Student: What surface does this minibinder cover on its target, an excisionase family protein from Enterobacterales?

The target sequence is: MVDLTVVDLPSMIQLQANEWVTKAILSSITGFSFEKIRSYRQRGWRQGKEWLLVSPTGTPSKTSEALYNVTAINLWFANQATKQPAV

The 94-residue starting binder is: SNYGYKPLILTNKQTDEILDLAEKEVIRYQRAGRFYSRMTVYVTYKGERYEVRLRYDKEQDSFSLRIINEKGEVVEIEDYEFDNVDYSKIKENQ

Modelled complex:
């Protein structure tokens, strides 16, 4: 006699989060204030790599929205592992 | 409510160029110790004078500005930060 039990396995559909996020989302992800994000953008991050401007027209201007690349930002930080001050 | 302003219509190129000129003036004021949370700079673009009013809202940690031409026509720009301005040097107005 065979007893069949239905096992409900949760279906894990992972939508890859957008690699490019708004400043507000980046702040939530990193815990950085807008001031800290501004400082990294001005002094370290590269336009076209860690952040860029976007427009629905496909041709952004200076007032266009900025998007931030979470993966590139994480790599930018990871590169500092080799640049720690001497003990 | 205020119904009295007329919109200033600028192309993206005109806006970008005026903002570049405004950035140079803001940097000059910053170097002179005059970088305030509400301030105004004046620029001349293609023979016309523009007033650029800057405002920092500390509670929202946000920046906005207005560009005003000689006729008093206005465009508002929200959430804009100059790339080469050091905002850590901003002072509160008295």
């Amino acid at each position: 006699m065979v007893d069949l039990t239905v096992v409900d396995l949760p279906s894990m559909i992972q939508l890859q989060a957008n690699e490019w996020v708004t400043k507000a989302i980046l702040s939530s992800i990193t815990g950085f204030s807008f001031e800290k994000i501004r400082s990294y953008r001005q002094r370290g991050w590269r336009q076209g790599k860690e952040w860029l401007l976007v427009s629905p027209t496909g041709t952004p201007s200076k007032t266009s929205e900025a998007l931030y690349n979470v993966t590139a930002i994480n790599l930018w930080f990871a590169n500092q592992a080799t640049k720690q001050p001497a003990v | 409510s205020n119904y009295g302003y007329k919109p200033l219509i600028l192309t993206n190129k005109q806006t970008d160029e005026i903002l570049d000129l405004a950035e140079k003036e803001v940097i000059r004021y910053q170097r002179a110790g005059r970088f305030y949370s509400r301030m105004t700079v004046y620029v001349t673009y293609k023979g016309e004078r523009y007033e650029v009013r800057l405002r920092y809202d500390k509670e929202q940690d946000s920046f906005s500005l207005r560009i005003i031409n000689e006729k008093g026509e206005v465009v508002e720009i929200e959430d804009y930060e100059f790339d080469n301005v050091d905002y850590s040097k901003i002072k509160e107005n008295q």

Tutor: It covers the target's helical residues Lys23, Phe34, Glu35, Arg38, Arg41 and Gln42, and a loop bearing Ser61, Lys62 and Thr63. The structures and binding outcomes are all predictions, with no measurements behind them.

Student: Each round changes the best binder so far, the parent sequence. Would I regret ordering p.Asp20Tyr + p.Asn84Ser? Asp20 in helix 1 forms a salt bridge with target Lys62, and loop residue Asn84 grazes target Gln42.

Tutor: Probably; predicted binding gets far worse. No reliable bound arrangement emerges. Losing the charge pair may be responsible, though the changes aren't separated.

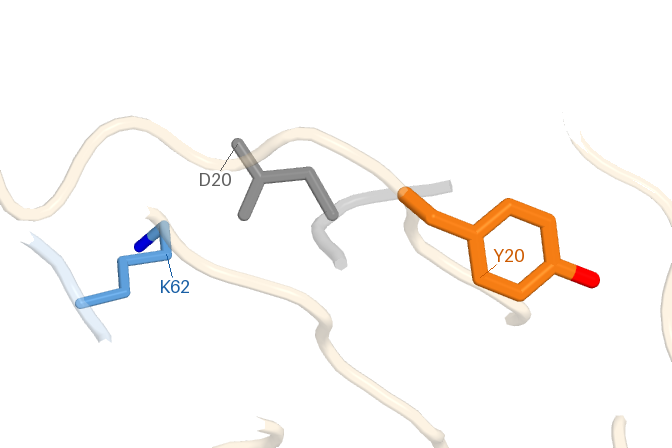
Binder p.Asp20Tyr overlaid on the parent's pose near target Lys62, with the old side chain gray, the new one orange and the target's residue blue. These views use one predicted model apiece and draw its polar contacts as dashes; the text follows the consensus of the predictions, so the two can differ.

Student: Should p.Asp20Phe + p.Phe63Leu go into affinity maturation? It replaces that aspartate and Phe63 in strand 3, which rests against target Arg38.

Tutor: No; it seems to undermine modelled binding severely. The binder's placement is uncertain. Phenylalanine cannot form a salt bridge, and leucine offers arginine no aromatic face, so either could contribute.

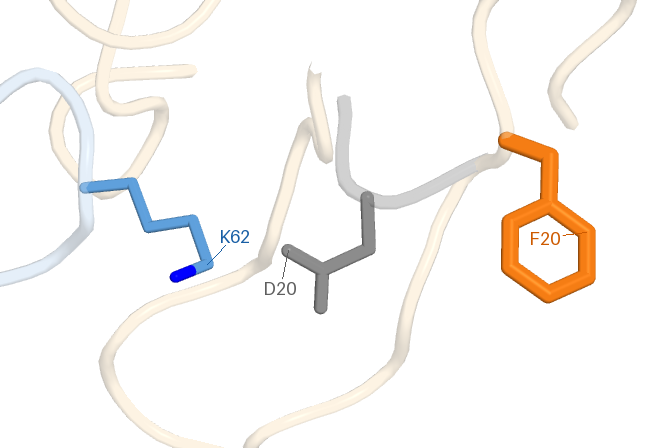
Binder p.Asp20Phe overlaid on the parent's pose near target Lys62.

Student: Is p.Asp20Val alone neutral, given that same contact with target Lys62?

Tutor: No, it's predicted to be very detrimental, again without a dependable pose. This isolates position 20 and suggests that its carboxylate matters, since even a small hydrophobic replacement fails.

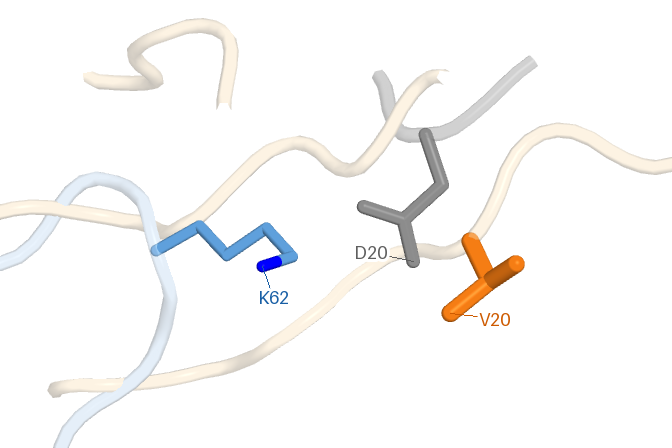
Binder p.Asp20Val overlaid on the parent's pose near target Lys62.

Student: Would I regret p.Asp16Ser + p.Asp61Phe? Asp16 in helix 1 touches target Ser61 and hydrogen-bonds to target Lys62's backbone. Asp61 in strand 3 meets the target's Phe34, Glu35 backbone and Arg38 charge.

Tutor: Probably; expected binding falls sharply, and no trustworthy complex results. Serine may be too short to reach the loop, while phenylalanine gives up polar bonding.

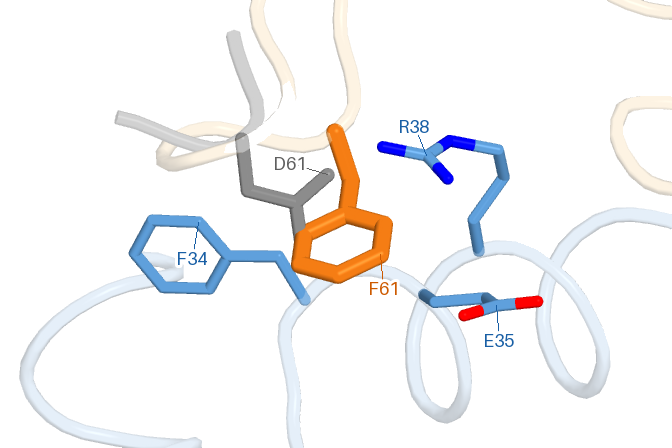
Binder p.Asp61Phe overlaid on the parent's pose near target Phe34, Glu35 and Arg38.

Student: Should p.Phe63Trp + p.Phe82Asn go forward? Phe63 leans on target Arg38, and loop residue Phe82 hydrogen-bonds through its backbone to target Gln42.

Tutor: No; computed binding suffers greatly. The pose is unresolved, so crowding by tryptophan or lost support for the loop are only guesses.

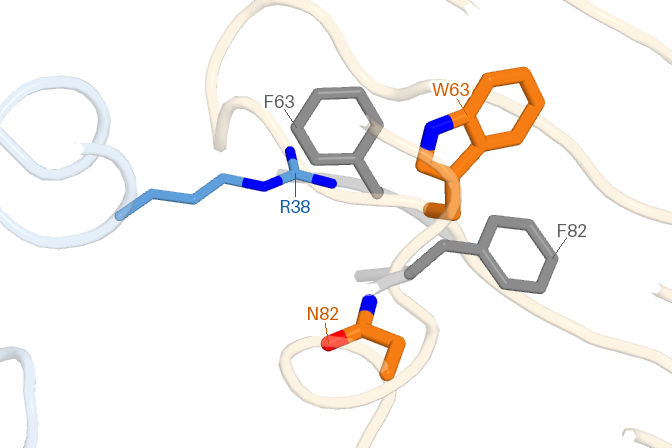
Binder p.Phe63Trp + p.Phe82Asn with target Arg38.

Student: Is p.Phe63Trp + p.Tyr80Asp neutral? Besides the contact with target Arg38, it involves Tyr80 in strand 4, which lies against target Lys62 and Thr63.

Tutor: No, it's strongly detrimental in the prediction, with no convincing placement. Both tryptophan variants fare badly, but each removes another aromatic residue, so the blame stays open.

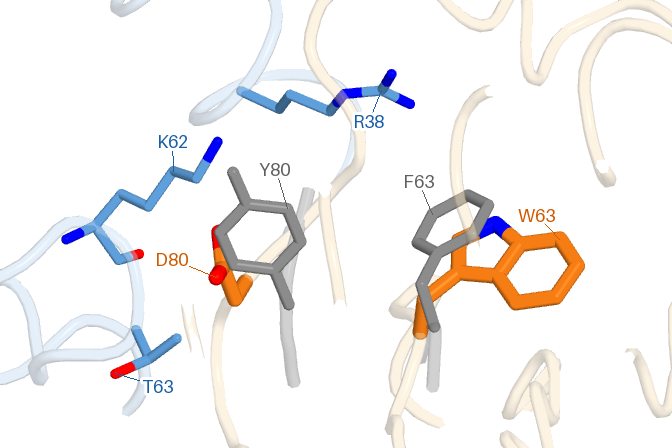
Binder p.Phe63Trp + p.Tyr80Asp with target Arg38, Lys62 and Thr63.

Student: Would I regret p.Asp61Gln, at the salt bridge to target Arg38?

Tutor: Not really; predicted binding is about unchanged, and the parent sequence stays. Gln61 touches target Phe34 and Glu35 and hydrogen-bonds to target Arg38. Elsewhere some packing is lost, while binder Glu81 and Asp83 gain salt bridges. These new bonds may offset the missing charge.

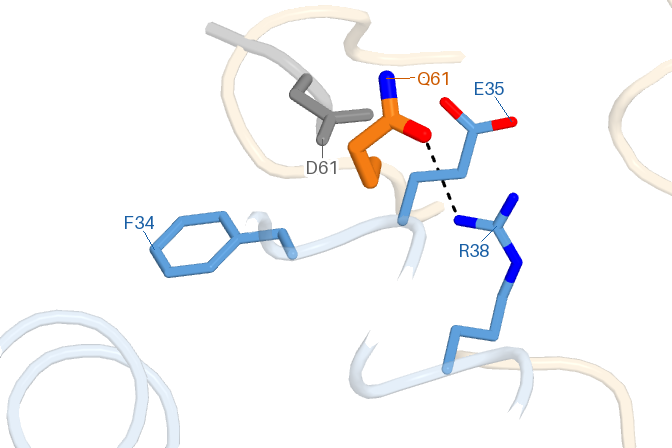
Binder p.Asp61Gln with target Phe34, Glu35 and Arg38.

Student: Should p.Asn12Asp + p.Asp16Asn go into maturation? Both helix 1 residues touch target Ser61, and Asp16 bonds to target Lys62's backbone.

Tutor: Yes; it seems to boost modelled binding and becomes the parent sequence. Both positions keep their contacts. Binder Gln60 gains a backbone hydrogen bond to target Lys23, while binder Asp79 loses its bridge to that lysine and binder Phe63 leaves target Arg38. These shifts don't clearly explain the gain.

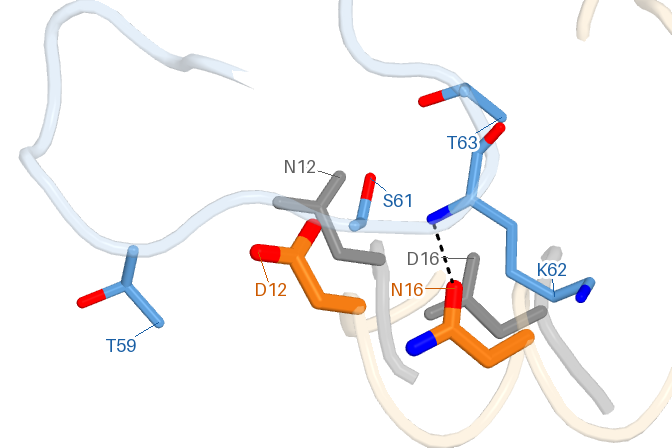
Binder p.Asn12Asp + p.Asp16Asn with target Thr59, Ser61, Lys62 and Thr63.

Student: Is p.Asp12Asn + p.Asp83Ser neutral? Asp12 touches target Ser61. Loop residue Asp83 pairs with target Lys62, and its backbone bonds to target Gln42.

Tutor: No, it's predicted to be detrimental. Asn12 adds a hydrogen bond to target Thr59's backbone, and Ser83 keeps its backbone bond but loses the salt bridge. Either lost charge could matter on this basic surface.

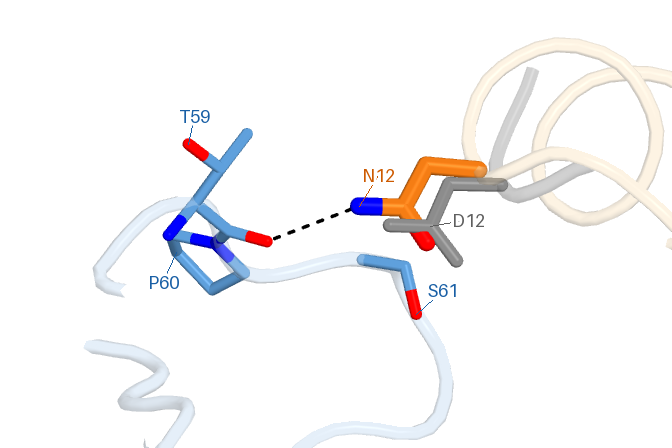
Binder p.Asp12Asn with target Thr59, Pro60 and Ser61.

Student: Would I regret p.Ile77Asn? Ile77 in strand 4 sits against target Thr63.

Tutor: Probably; computed binding gets much worse, with no reliable pose. The branched hydrophobic side chain likely supports that contact, the binder's fold, or both.

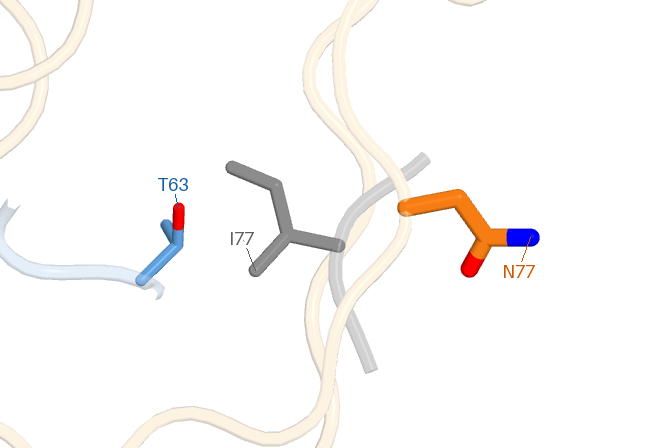
Binder p.Ile77Asn with target Thr63.

Student: Should p.Asn16Asp + p.Leu54Ile go forward? Asn16 contacts target Ser61 and Lys62, while Leu54 in strand 2 has no lasting target contact.

Tutor: Yes; predicted binding improves, making this the parent sequence. Asp16 keeps the same contacts, and Ile54 stays off the target. Restored charge near target Lys62 or better internal packing could explain it.

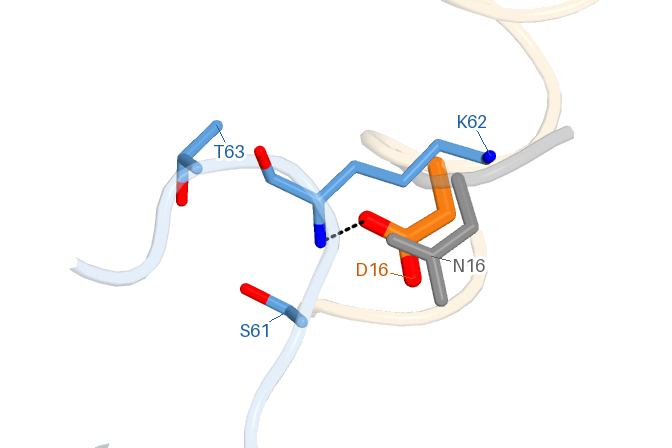
Binder p.Asn16Asp with target Ser61, Lys62 and Thr63.

Student: Is p.Asp16Gly + p.Glu59Leu neutral? Asp16 meets target Ser61 and Lys62, and loop residue Glu59 brushes target Phe34.

Tutor: No, it's expected to be highly detrimental. The complex is poorly defined. Glycine removes the bonding side chain and may loosen the helix, though leucine could contribute.

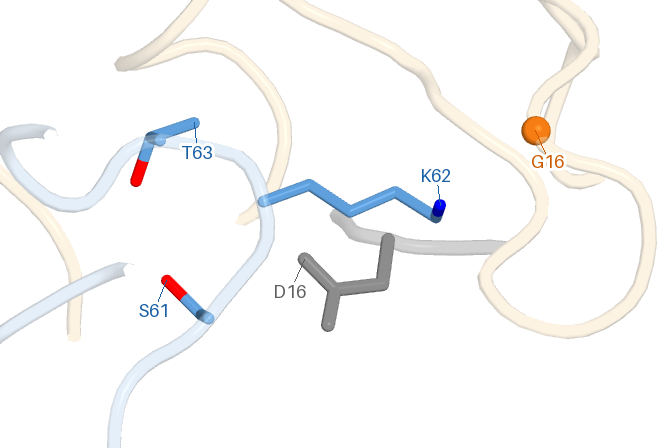
Binder p.Asp16Gly overlaid on the parent's pose near target Ser61, Lys62 and Thr63.

Student: Would I regret p.Asp61Phe + p.Asp83Tyr? These aspartates pair with target Arg38 and Lys62, respectively.

Tutor: Probably; modelled binding drops steeply. Phe61 touches target Phe34 and Glu35, and Tyr83 reaches target Trp51. Both salt bridges vanish, as does binder Phe82's bond to target Gln42. Aromatic packing apparently cannot compensate.

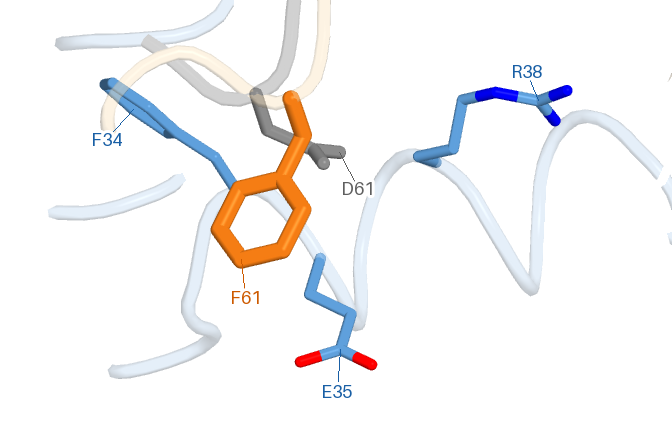
Binder p.Asp61Phe with target Phe34, Glu35 and Arg38.

Student: Should p.Asp79Asn go into maturation? Asp79 in strand 4 now lacks a consistent target contact.

Tutor: Yes; it seems to boost computed binding and joins the parent sequence. Asn79 has no consistent contact either, so the interface doesn't explain this. It might ease repulsion within the binder's acidic strand.

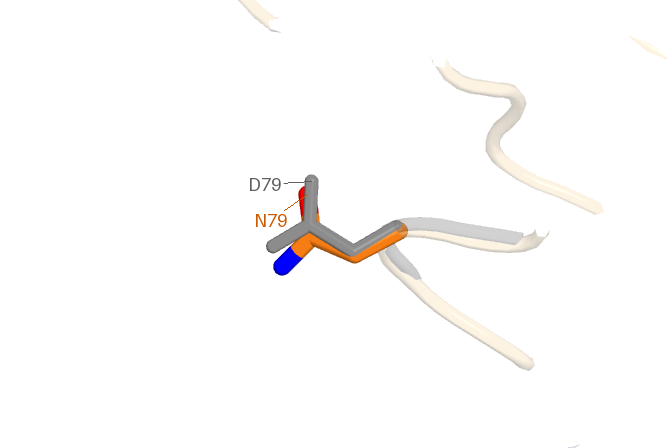
Binder p.Asp79Asn, with no target residue close enough to draw.

Student: Is p.Asp16Glu + p.Tyr56Ala neutral? Asp16 bonds to target Lys62's backbone, and Tyr56 in strand 2 makes no regular target contact.

Tutor: No, it's predicted to be very harmful, leaving the placement uncertain. Glutamate may be too long for that bond, or alanine may hollow out the binder.

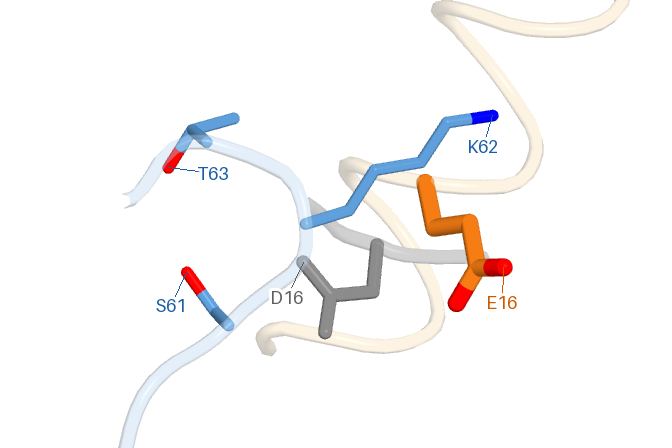
Binder p.Asp16Glu with target Ser61, Lys62 and Thr63.

Student: Would I regret p.Phe35Leu + p.Gln60Asp? Both sit in binder loops, Phe35 without a stable target contact and Gln60 with its backbone bonded to target Lys23.

Tutor: Probably; expected binding gets worse. Asp60 keeps that bond and Leu35 gains no contact, so the cause is unclear.

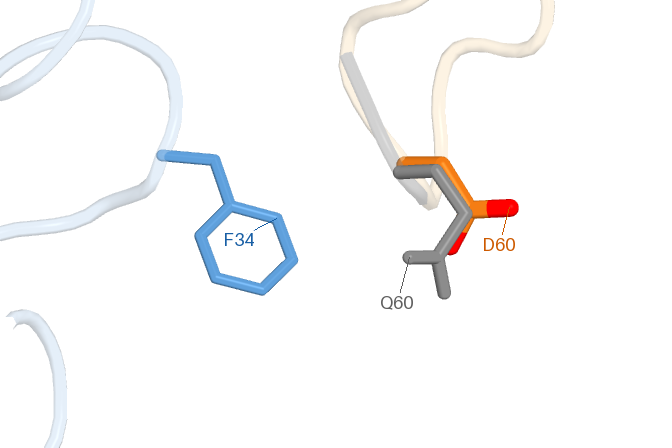
Binder p.Gln60Asp with target Phe34.

Student: Should p.Leu19Tyr + p.Glu81Asp go forward? Leu19 in helix 1 skims target Lys62 and Thr63, while loop residue Glu81 bridges target Lys23 and Arg41.

Tutor: No; it seems to undermine predicted binding badly. Tyr19 rests on target Thr63. Asp81 keeps target Arg41 but loses target Lys23, and binder Asp83 switches from target Lys62 to Arg41. The shorter acid may not span both partners, though tyrosine could share the blame.

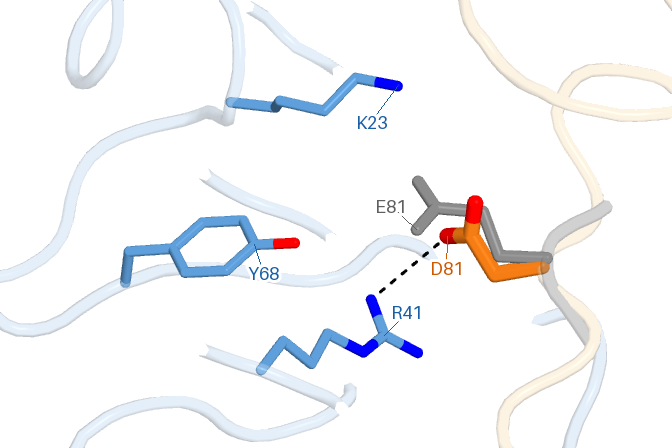
Binder p.Glu81Asp with target Lys23, Arg41 and Tyr68.

Student: Is p.Asp12Tyr + p.Glu81Tyr neutral? Asp12 touches target Ser61, and Glu81 makes those same bridges.

Tutor: No, it's severely detrimental as modelled. Tyr12 still touches target Ser61, while Tyr81 hydrogen-bonds to target Lys23 and lies against target Arg38 and Arg41. Binder Phe82 loses its bond to target Gln42, and binder Asp83 switches partners again. Lost charge pairing is a plausible cause.

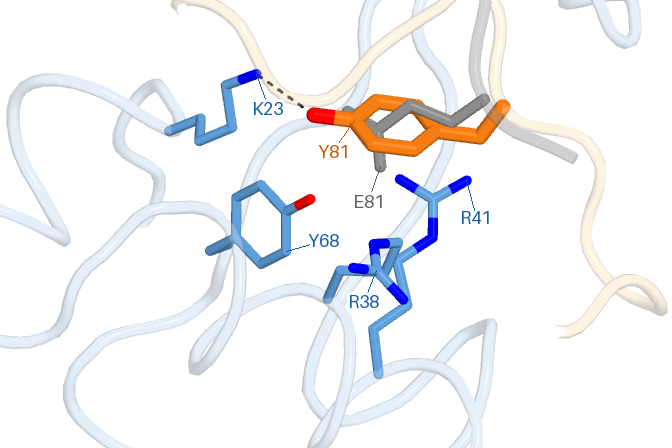
Binder p.Glu81Tyr with target Lys23, Arg38, Arg41 and Tyr68.

Student: Which design comes out best?

Tutor: The one carrying p.Asn12Asp + p.Leu54Ile + p.Asp79Asn, with position 16 back to aspartate. Its predicted binding is far better than the start's, and its interface is confidently modelled.

Its sequence is: SNYGYKPLILTDKQTDEILDLAEKEVIRYQRAGRFYSRMTVYVTYKGERYEVRIRYDKEQDSFSLRIINEKGEVVEIENYEFDNVDYSKIKENQ

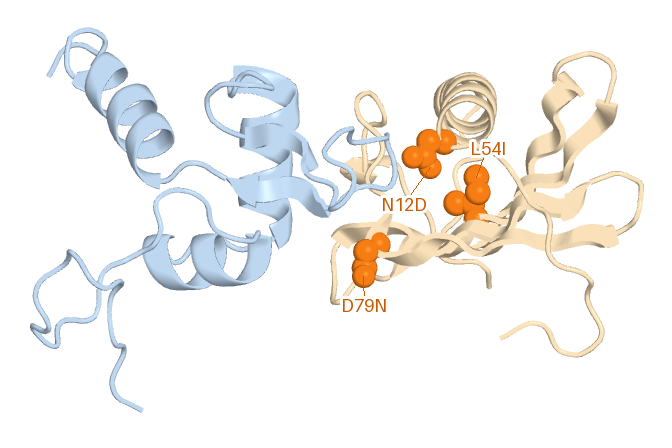
The final complex, with the target pale blue, the binder pale orange and side chains differing from the start as orange spheres.

Student: So what does this target want from a binder?

Tutor: The predictions favor acids facing its basic residues: binder Asp20 and Asp83 at target Lys62, binder Glu81 between target Lys23 and Arg41, and binder Asp61 at target Arg38, where glutamine also serves. Along the target's Ser61 to Thr63 loop, they favor binder Asp12, aspartate or asparagine at 16, hydrophobic Ile77 and aromatic Tyr80. The binder's backbone at 82, 83 and 85 holds target Gln42. Away from these contacts, neutral Asn79 is favored in the binder.

They argue most directly against a hydrophobic residue at binder position 20 or asparagine at 77. Paired changes also suggest avoiding aromatics in place of the interface acids, a different side-chain length at 16, and a shorter acid at 81.